The target is an endonuclease domain-containing protein from Demequina.

Target sequence: MLAWFTEGATSALEVRAKHETFVGTRFKDFEWQAEIPLVRRKVRVDMLHRKAQLVIELDGDAYHSTRTDREADRDRQNALVASGFTVLRFGWHDIVDHPQWCRDQVNNAILHRLSRARSQ

Starting minibinder sequence: MSPLDRELARLERIFKGLVRALKDPEDKKYGRLVFGLFYNAVKNNDLKAFREALEVFALFAKRALSRGPQYRPYVEKAKATLARMHVLHAAQH

The predicted pose of the binder on its target:
């Protein structure tokens, strides 16, 4: 049955980030759970500012990964960076305890990237 | 139906009413996501996820109350229901 509410793999960290941390007009252009077609693969990211080529990844503190998971994650991030994306990563501690710092880092990255794009 | 499942159904009705009453589409979306966190925590028997969802609920509730006093009855009913659910859920662990 289709539900009136959102089911799925959305985490408390993602809900908090979406509705509390990264709110306001400065963040309106982010795509959530976005796919990026790279040369050899498609990559799904938590947040994408497509015009700025900026990716934000939200990593929960309670997440425990295997060696294989960490290797795959590193390879994925390297592919994004090699394709010209800037990648910022925030964990549970960052989002919960330092939300304004997270906002500032993202906003500064957007402004820097858009300023460079405009001068081209 | 277990006592926890009965409370989840009650919580669902409260959230559905609150989401319907809220006016801002982003507030409505927030409320739907918060209920989803509780639904999944109960269905997965995941007390840690339930406690994390309580933290997000506190933020959502503060947001809803900032929109007007008419939302207070919904928020108070949700808090009471969640307190009962927390006790029931914890008793299983």
């Amino acid at each position: 049955m289709l539900a009136w509410f959102t089911e799925g793999a959305t985490s408390a960290l993602e809900v908090r980030a979406k509705h509390e941390t990264f709110v306001g007009t400065r963040f309106k252009d982010f795509e959530w759970q976005a796919e990026i077609p790279l040369v050899r693969r498609k990559v799904r990211v938590d947040m994408l500012h497509r015009k700025a080529q900026l990716v934000i990844e939200l990593d929960g503190d309670a997440y425990h990964s295997t060696r294989t998971d960490r290797e795959a994650d590193r390879d994925r991030q390297n592919a994004l960076v090699a394709s010209g994306f800037t990648v910022l990563r925030f964990g549970w501690h960052d989002i919960v305890d330092h939300p304004q710092w997270c906002r500032d880092q993202v906003n500064n990255a957007i402004l820097h990237r858009l300023s460079r794009a405009r001068s081209q | 139906m277990s006592p926890l499942d009965r409370e989840l159904a009650r919580l669902e009705r409260i959230f559905k009413g609150l989401v319907r009453a809220l006016k801002d589409p982003e507030d409505k979306k927030y409320g739907r996501l918060v209920f989803g966190l509780f639904y999944n925590a109960v269905k997965n028997n995941d007390l840690k996820a339930f406690r994390e969802a309580l933290e997000v609920f506190a933020l959502f509730a503060k947001r809803a109350l900032s929109r007007g006093p008419q939302y207070r009855p919904y928020v108070e009913k949700a808090k009471a229901t969640l307190a009962r659910m927390h006790v029931l859920h914890a008793a299983q662990h």

All structures here are predicted, and every binding outcome is computed from their interfaces rather than measured.

## Step 1: Positions 15 and 26

Mutating binder Phe15 to Tyr and Glu26 to Asp leaves predicted affinity about level, so the starting design remains the baseline. Either ring packs against target Trp4, and either acid only grazes target His19.

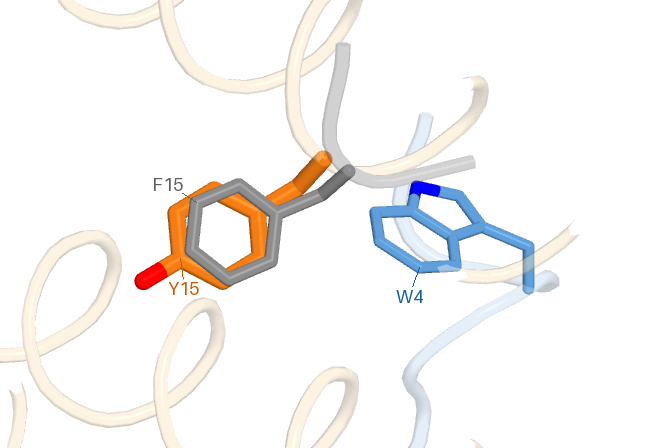
Phe15 to Tyr beside target Trp4, with the old side chain gray, the new one orange and target residues blue. Here and below, any dashes link polar atoms that lie close in one sampled model; the text follows the consensus of the predictions, so the two can differ.

## Step 2: Position 59

With binder Leu59 to Lys, predicted affinity falls sharply, and the mutation is dropped. Leucine lies against target Arg16 and Glu20, whereas the variant cannot be placed reliably. Lysine probably loses nonpolar packing while bringing positive charge near Arg16.

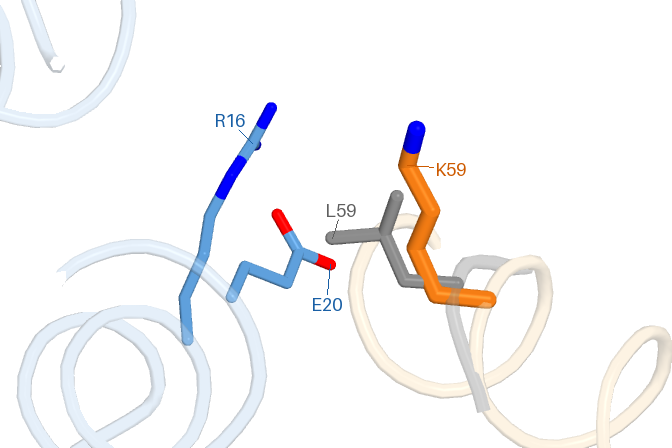
Leu59 to Lys with target Arg16 and Glu20.

## Step 3: Positions 46 and 52

Binder Asp46 to Asn with Glu52 to Gln is favored by the calculation and becomes the baseline. Loop residue Asp46 has no consistent target contact, but Asn46 packs against and hydrogen-bonds to target Tyr63. Gln52, like the glutamate, rests on target Trp92. Neutral amides may suit this area near target Asp61 better than acids, though neither mutation is tested alone.

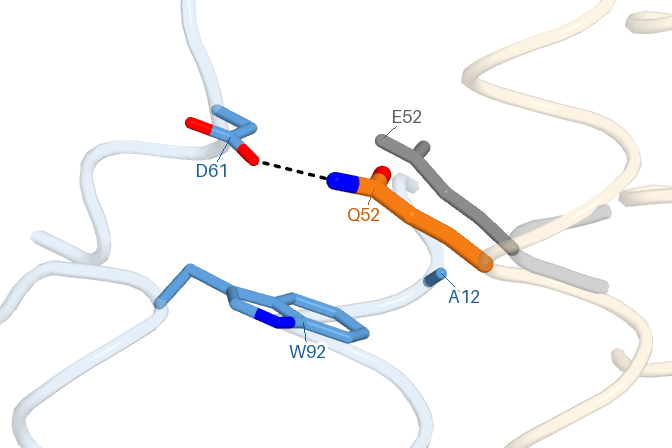
Glu52 to Gln with target Ala12, Asp61 and Trp92.

## Step 4: Position 33

Predicted affinity rises with binder Leu33 to Glu, which joins the baseline. In the second helix, leucine contacts target Thr6, Thr10 and Val15. Glutamate gives up Thr10 but adds a salt bridge to target Lys18 and a hydrogen bond to His19, while binder Lys29 now packs against His19. The gain likely comes from supplying polar partners that leucine cannot offer.

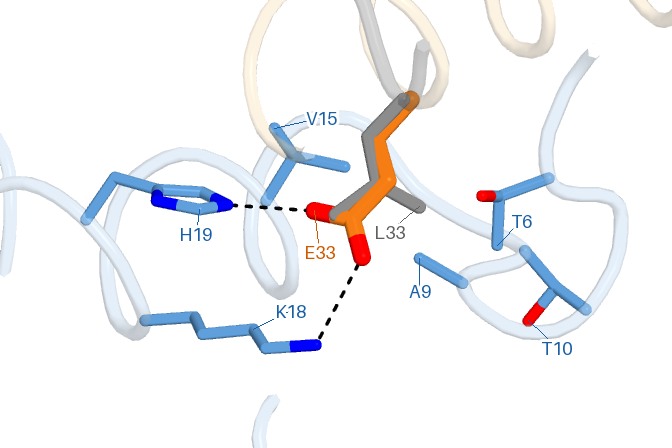
Leu33 to Glu among target Thr6, Ala9, Thr10, Val15, Lys18 and His19.

## Step 5: Position 19

Binder Val19 to Met makes little difference to the prediction and is not kept. Both side chains only brush target Trp4, so the extra length adds no evident packing. Binder Glu33 loses contact with target Thr6.

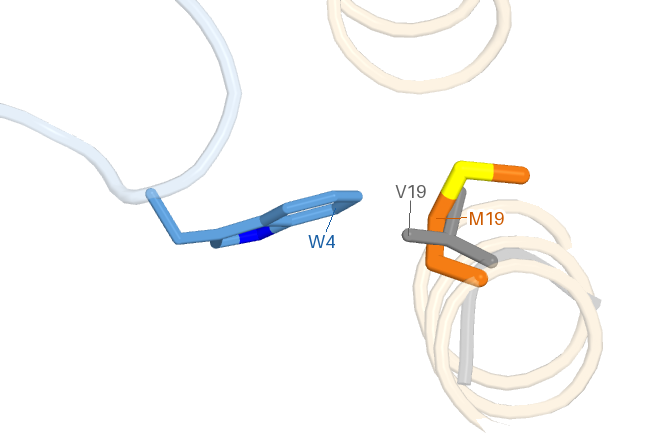
Val19 to Met near target Trp4.

## Step 6: Position 49

The calculation is indifferent to binder Ala49 to Gly, and the baseline stands. Alanine's faint contact with target Ala62 disappears, as does the packing of binder Lys48 there. Both appear dispensable.

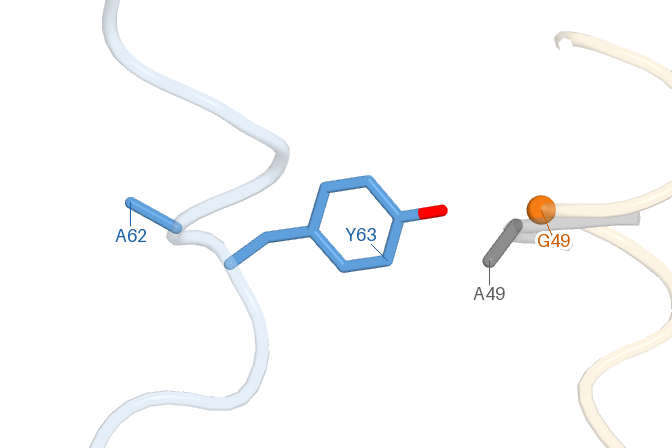
Ala49 to Gly near target Ala62 and Tyr63.

## Step 7: Position 48

Predicted affinity holds steady with binder Lys48 to Ile, which is not adopted. Lysine, in the third helix, packs against target Asp61 and Ala62, forms a salt bridge with Asp61 and hydrogen-bonds to its backbone. Isoleucine keeps only the Ala62 contact, suggesting that those polar bonds offer little net benefit.

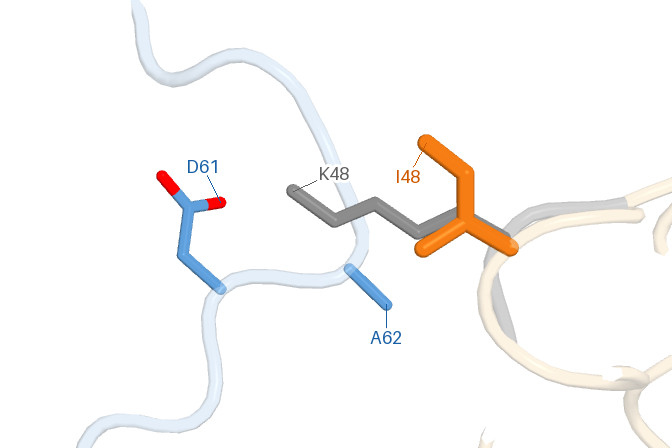
Lys48 to Ile with target Asp61 and Ala62.

## Step 8: Positions 30 and 37

Binder Tyr30 to Arg with Leu37 to Asp is strongly disfavored by the calculation and is discarded. Tyr30 covers target Val15, His19 and Glu20 and hydrogen-bonds to Glu20, while Leu37 sits on target Ser11, Ala12 and Val15. The variant's binding mode is uncertain. Charges probably suit the nonpolar surface around Val15 poorly, but either mutation could be responsible.

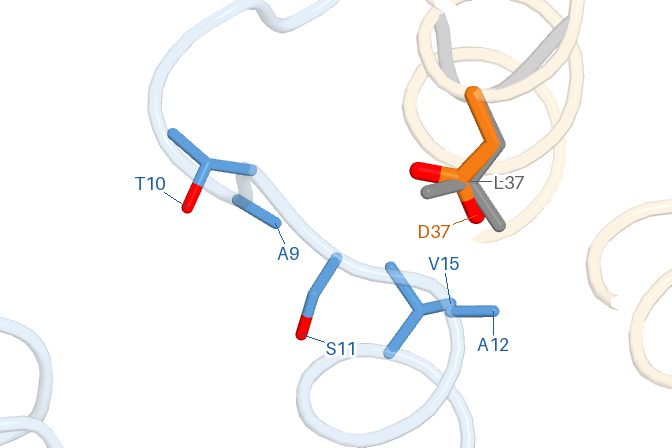
Leu37 to Asp, overlaid on the earlier design's pose, with target Ala9, Thr10, Ser11, Ala12 and Val15.

## Step 9: Position 56

Binder Val56 to Phe brings a large fall in predicted affinity and is rejected. Valine fits against target Ala12 and Val15, but the variant yields no dependable arrangement of the complex. The ring is plausibly too bulky for this spot on the target helix.

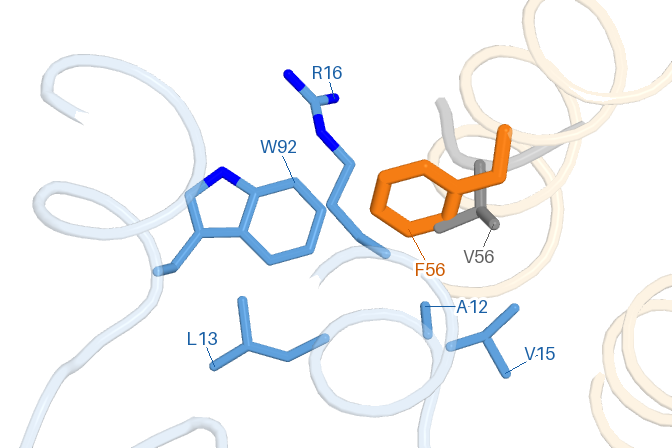
Val56 to Phe among target Ala12, Leu13, Val15, Arg16 and Trp92.

## Step 10: Positions 39 and 48

Binder Tyr39 to Phe with Lys48 to Leu is computed to bind about as well as the baseline, which stays. Phe39 still packs against target Phe5, so the hydroxyl seems unnecessary. Leu48, like isoleucine, keeps target Ala62 and gives up Asp61. Binder Glu33 also loses target Thr6.

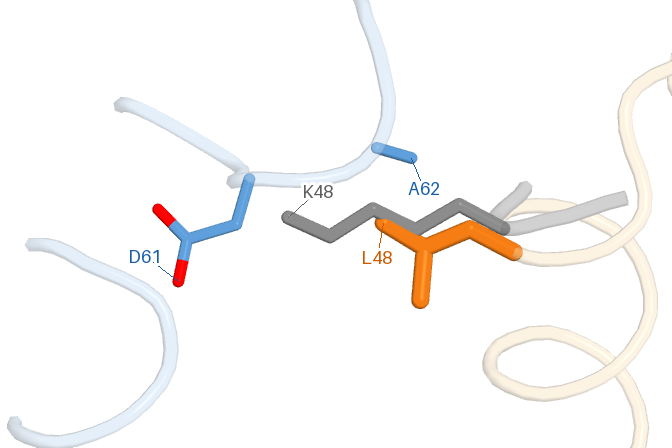
Lys48 to Leu with target Asp61 and Ala62.

## Step 11: Positions 32 and 35

The calculation shows no clear preference for binder Arg32 to Lys with Phe35 to Tyr, and neither is kept. Both conservative replacements preserve packing against target Trp4 and Phe5. Binder Glu33 trades its packing on target Thr6 for packing on Lys18.

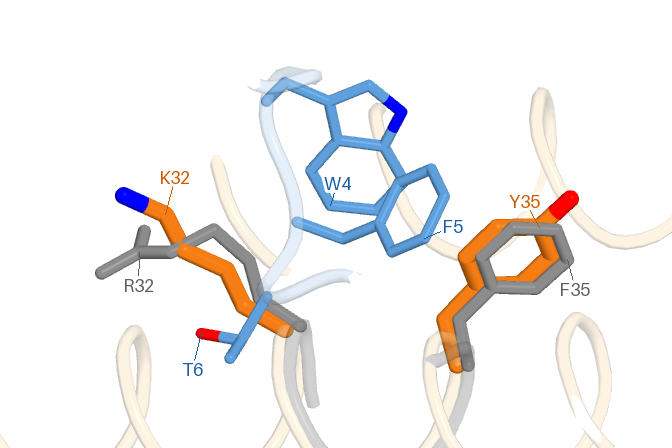
Arg32 to Lys and Phe35 to Tyr with target Trp4, Phe5 and Thr6.

## Step 12: Position 35

After binder Phe35 to Met, predicted affinity is essentially unchanged, so the baseline remains. Methionine covers target Trp4 and Phe5 as the ring does, implying that aromaticity is optional. Binder Glu12 gains contact with target Phe5, and binder Arg32 forms a backbone hydrogen bond with target Thr6, without evident benefit.

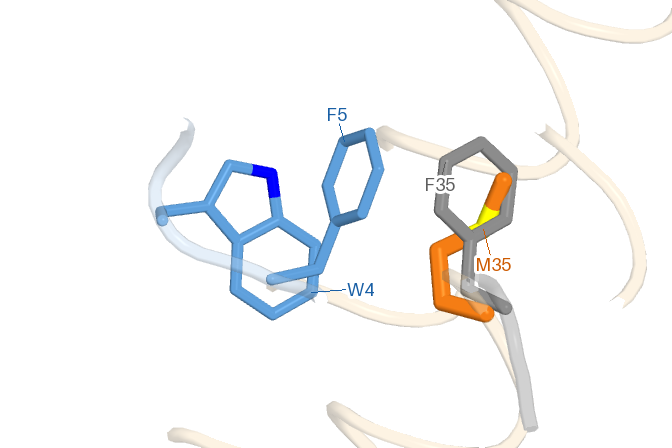
Phe35 to Met against target Trp4 and Phe5.

## Step 13: Position 34

Binder Val34 to Ile is neutral in the calculation and is set aside. Both residues lie at the fringe of target Val15. Binder Val56 loses its packing against Val15, with no apparent penalty.

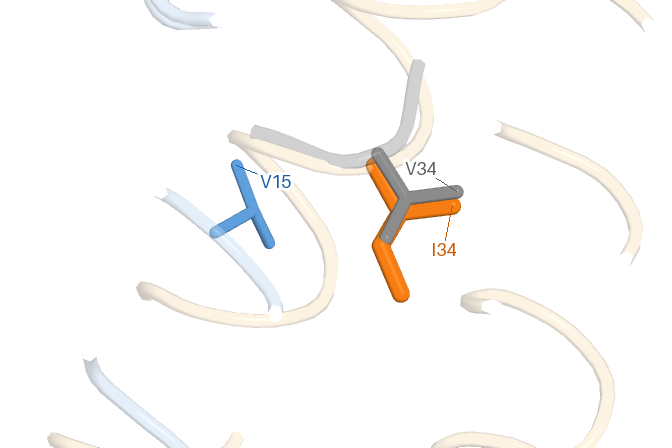
Val34 to Ile near target Val15.

## Step 14: Position 48

Mutating binder Lys48 to Arg leaves predicted affinity much the same, and lysine stays. Arginine retains the salt bridge to target Asp61 but loses the packing and backbone hydrogen bond. This position evidently tolerates both basic and aliphatic side chains.

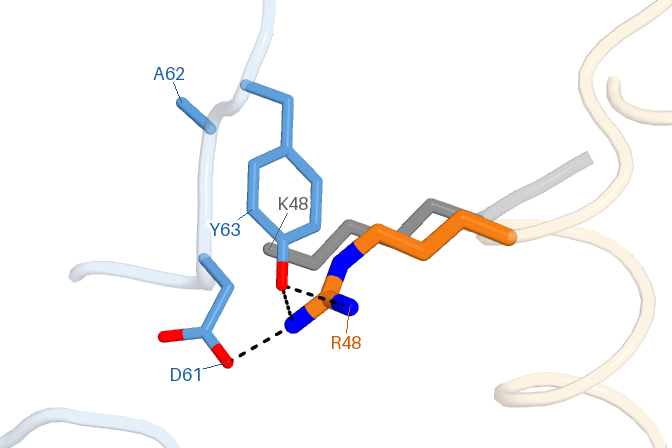
Lys48 to Arg with target Asp61, Ala62 and Tyr63.

## Step 15: Positions 29 and 63

Predicted affinity falls steeply with binder Lys29 to Ser and Arg63 to Tyr, and both are dropped. Lys29 packs against target His19, while Arg63 hydrogen-bonds to the His19 backbone and forms a salt bridge with target Glu20. Neither replacement holds a lasting contact. Binder Tyr30 also releases Glu20, and Glu33 loses target Thr6. Disruption around His19 and Glu20 probably explains the fall, though each mutation's share is unknown.

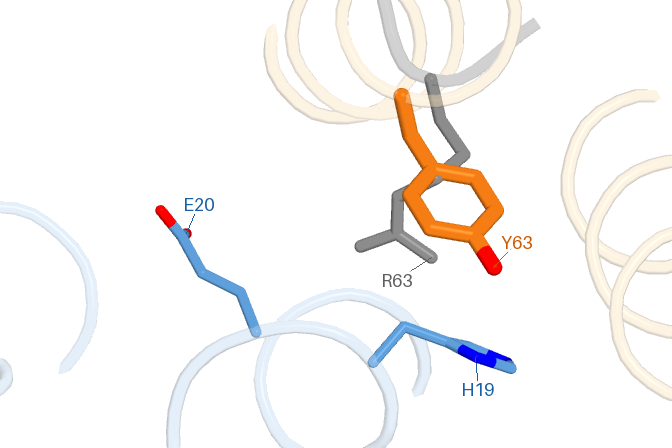
Arg63 to Tyr with target His19 and Glu20.

## Step 16: Positions 16 and 56

The calculation disfavors binder Lys16 to Met with Val56 to Ala, so the baseline stands. Met16 preserves packing against target Trp4, but Ala56 loses target Val15 and only skims Ala12. Alanine may underfill a space that phenylalanine overfills, although a contribution from Met16 cannot be excluded.

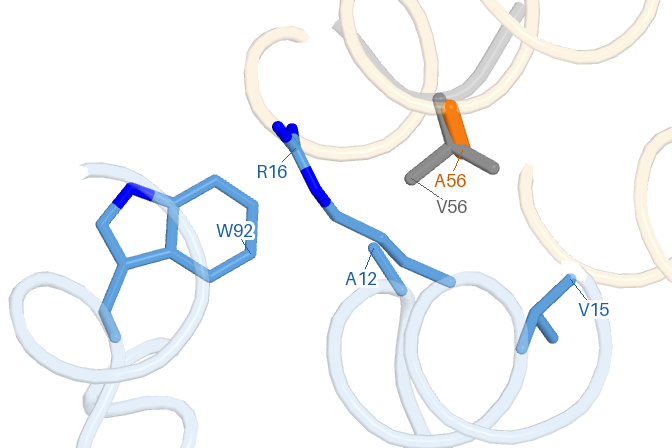
Val56 to Ala among target Ala12, Val15, Arg16 and Trp92.

## Step 17: Positions 15 and 26

Binder Phe15 to Asp with Glu26 to Arg hardly shifts predicted affinity and is not carried forward. Asp15 loses target Trp4, as do binder Glu12 and Lys16, while Arg26 remains marginal to target His19. The contacts do not explain why so much can be lost, but the first helix may contribute little.

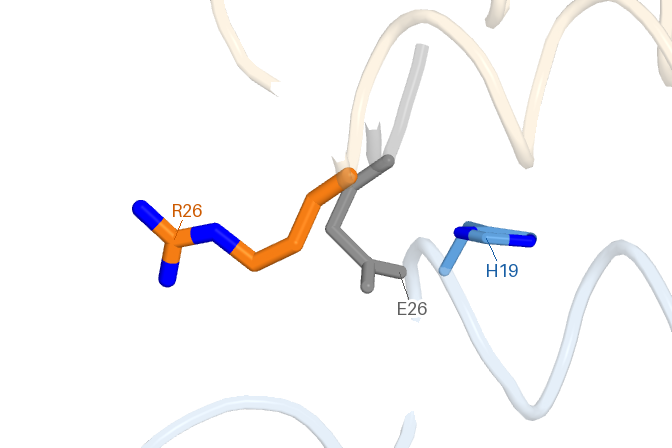
Glu26 to Arg near target His19.

## Step 18: Positions 44 and 59

Binder Asn44 to Lys with Leu59 to Trp lowers predicted affinity and is rejected. Neither residue at position 44 engages the target consistently, while Trp59 still packs against target Arg16 and Glu20. Tryptophan may fit less well than leucine, but the contacts show no clear cause, and the mutations are not separated.

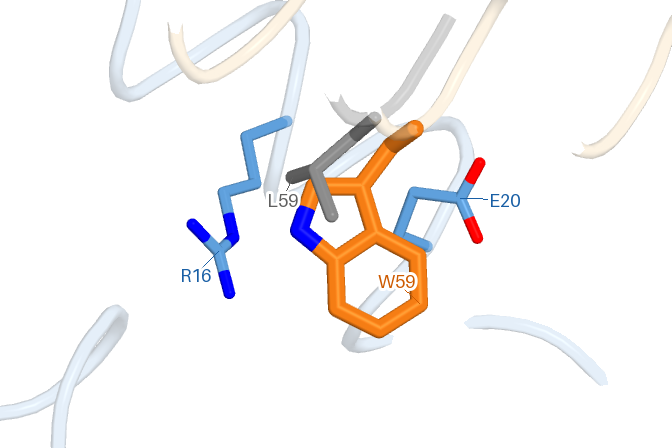
Leu59 to Trp with target Arg16 and Glu20.

## Final design and target preferences

The best design is the baseline from step 4, carrying Leu33 to Glu, Asp46 to Asn and Glu52 to Gln. Its predicted affinity is far above that of the start, and its interface is modelled with confidence.

Final sequence: MSPLDRELARLERIFKGLVRALKDPEDKKYGREVFGLFYNAVKNNNLKAFRQALEVFALFAKRALSRGPQYRPYVEKAKATLARMHVLHAAQH

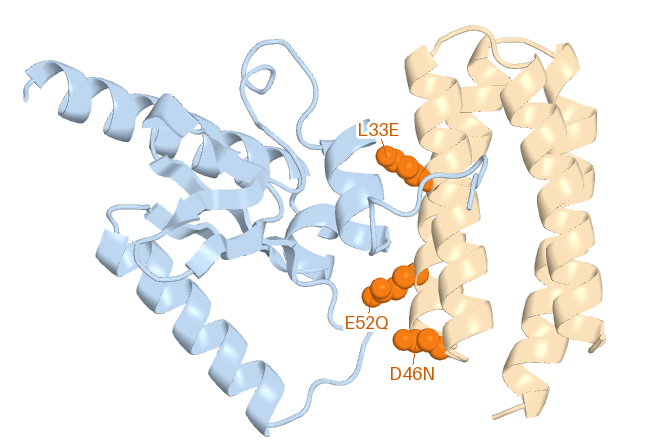
The final complex, with the target pale blue, the binder pale orange and side chains that differ from the start as orange spheres.

The predictions favor a binder whose second and third helices grip the target helix from Ala12 to Glu20. Moderately sized aliphatic side chains, binder Leu37, Val56 and Leu59, cover target Ala12, Val15 and Arg16. Beside them, binder Glu33 pairs with target Lys18 and His19, and binder Tyr30 and Arg63 bond to target Glu20. The amides Asn46 and Gln52 are favored as a pair, and in the final model they hydrogen-bond to the target backbone at Ala62 and Gly60, respectively.

Binder position 48 and the positions facing target Trp4 and Phe5 tolerate substitution without gaining from it. The calculation argues most clearly against a bulky ring at binder position 56 and lysine at 59. Paired mutations also caution against charging positions 30 and 37, removing Lys29 and Arg63, shrinking Val56 or enlarging Leu59.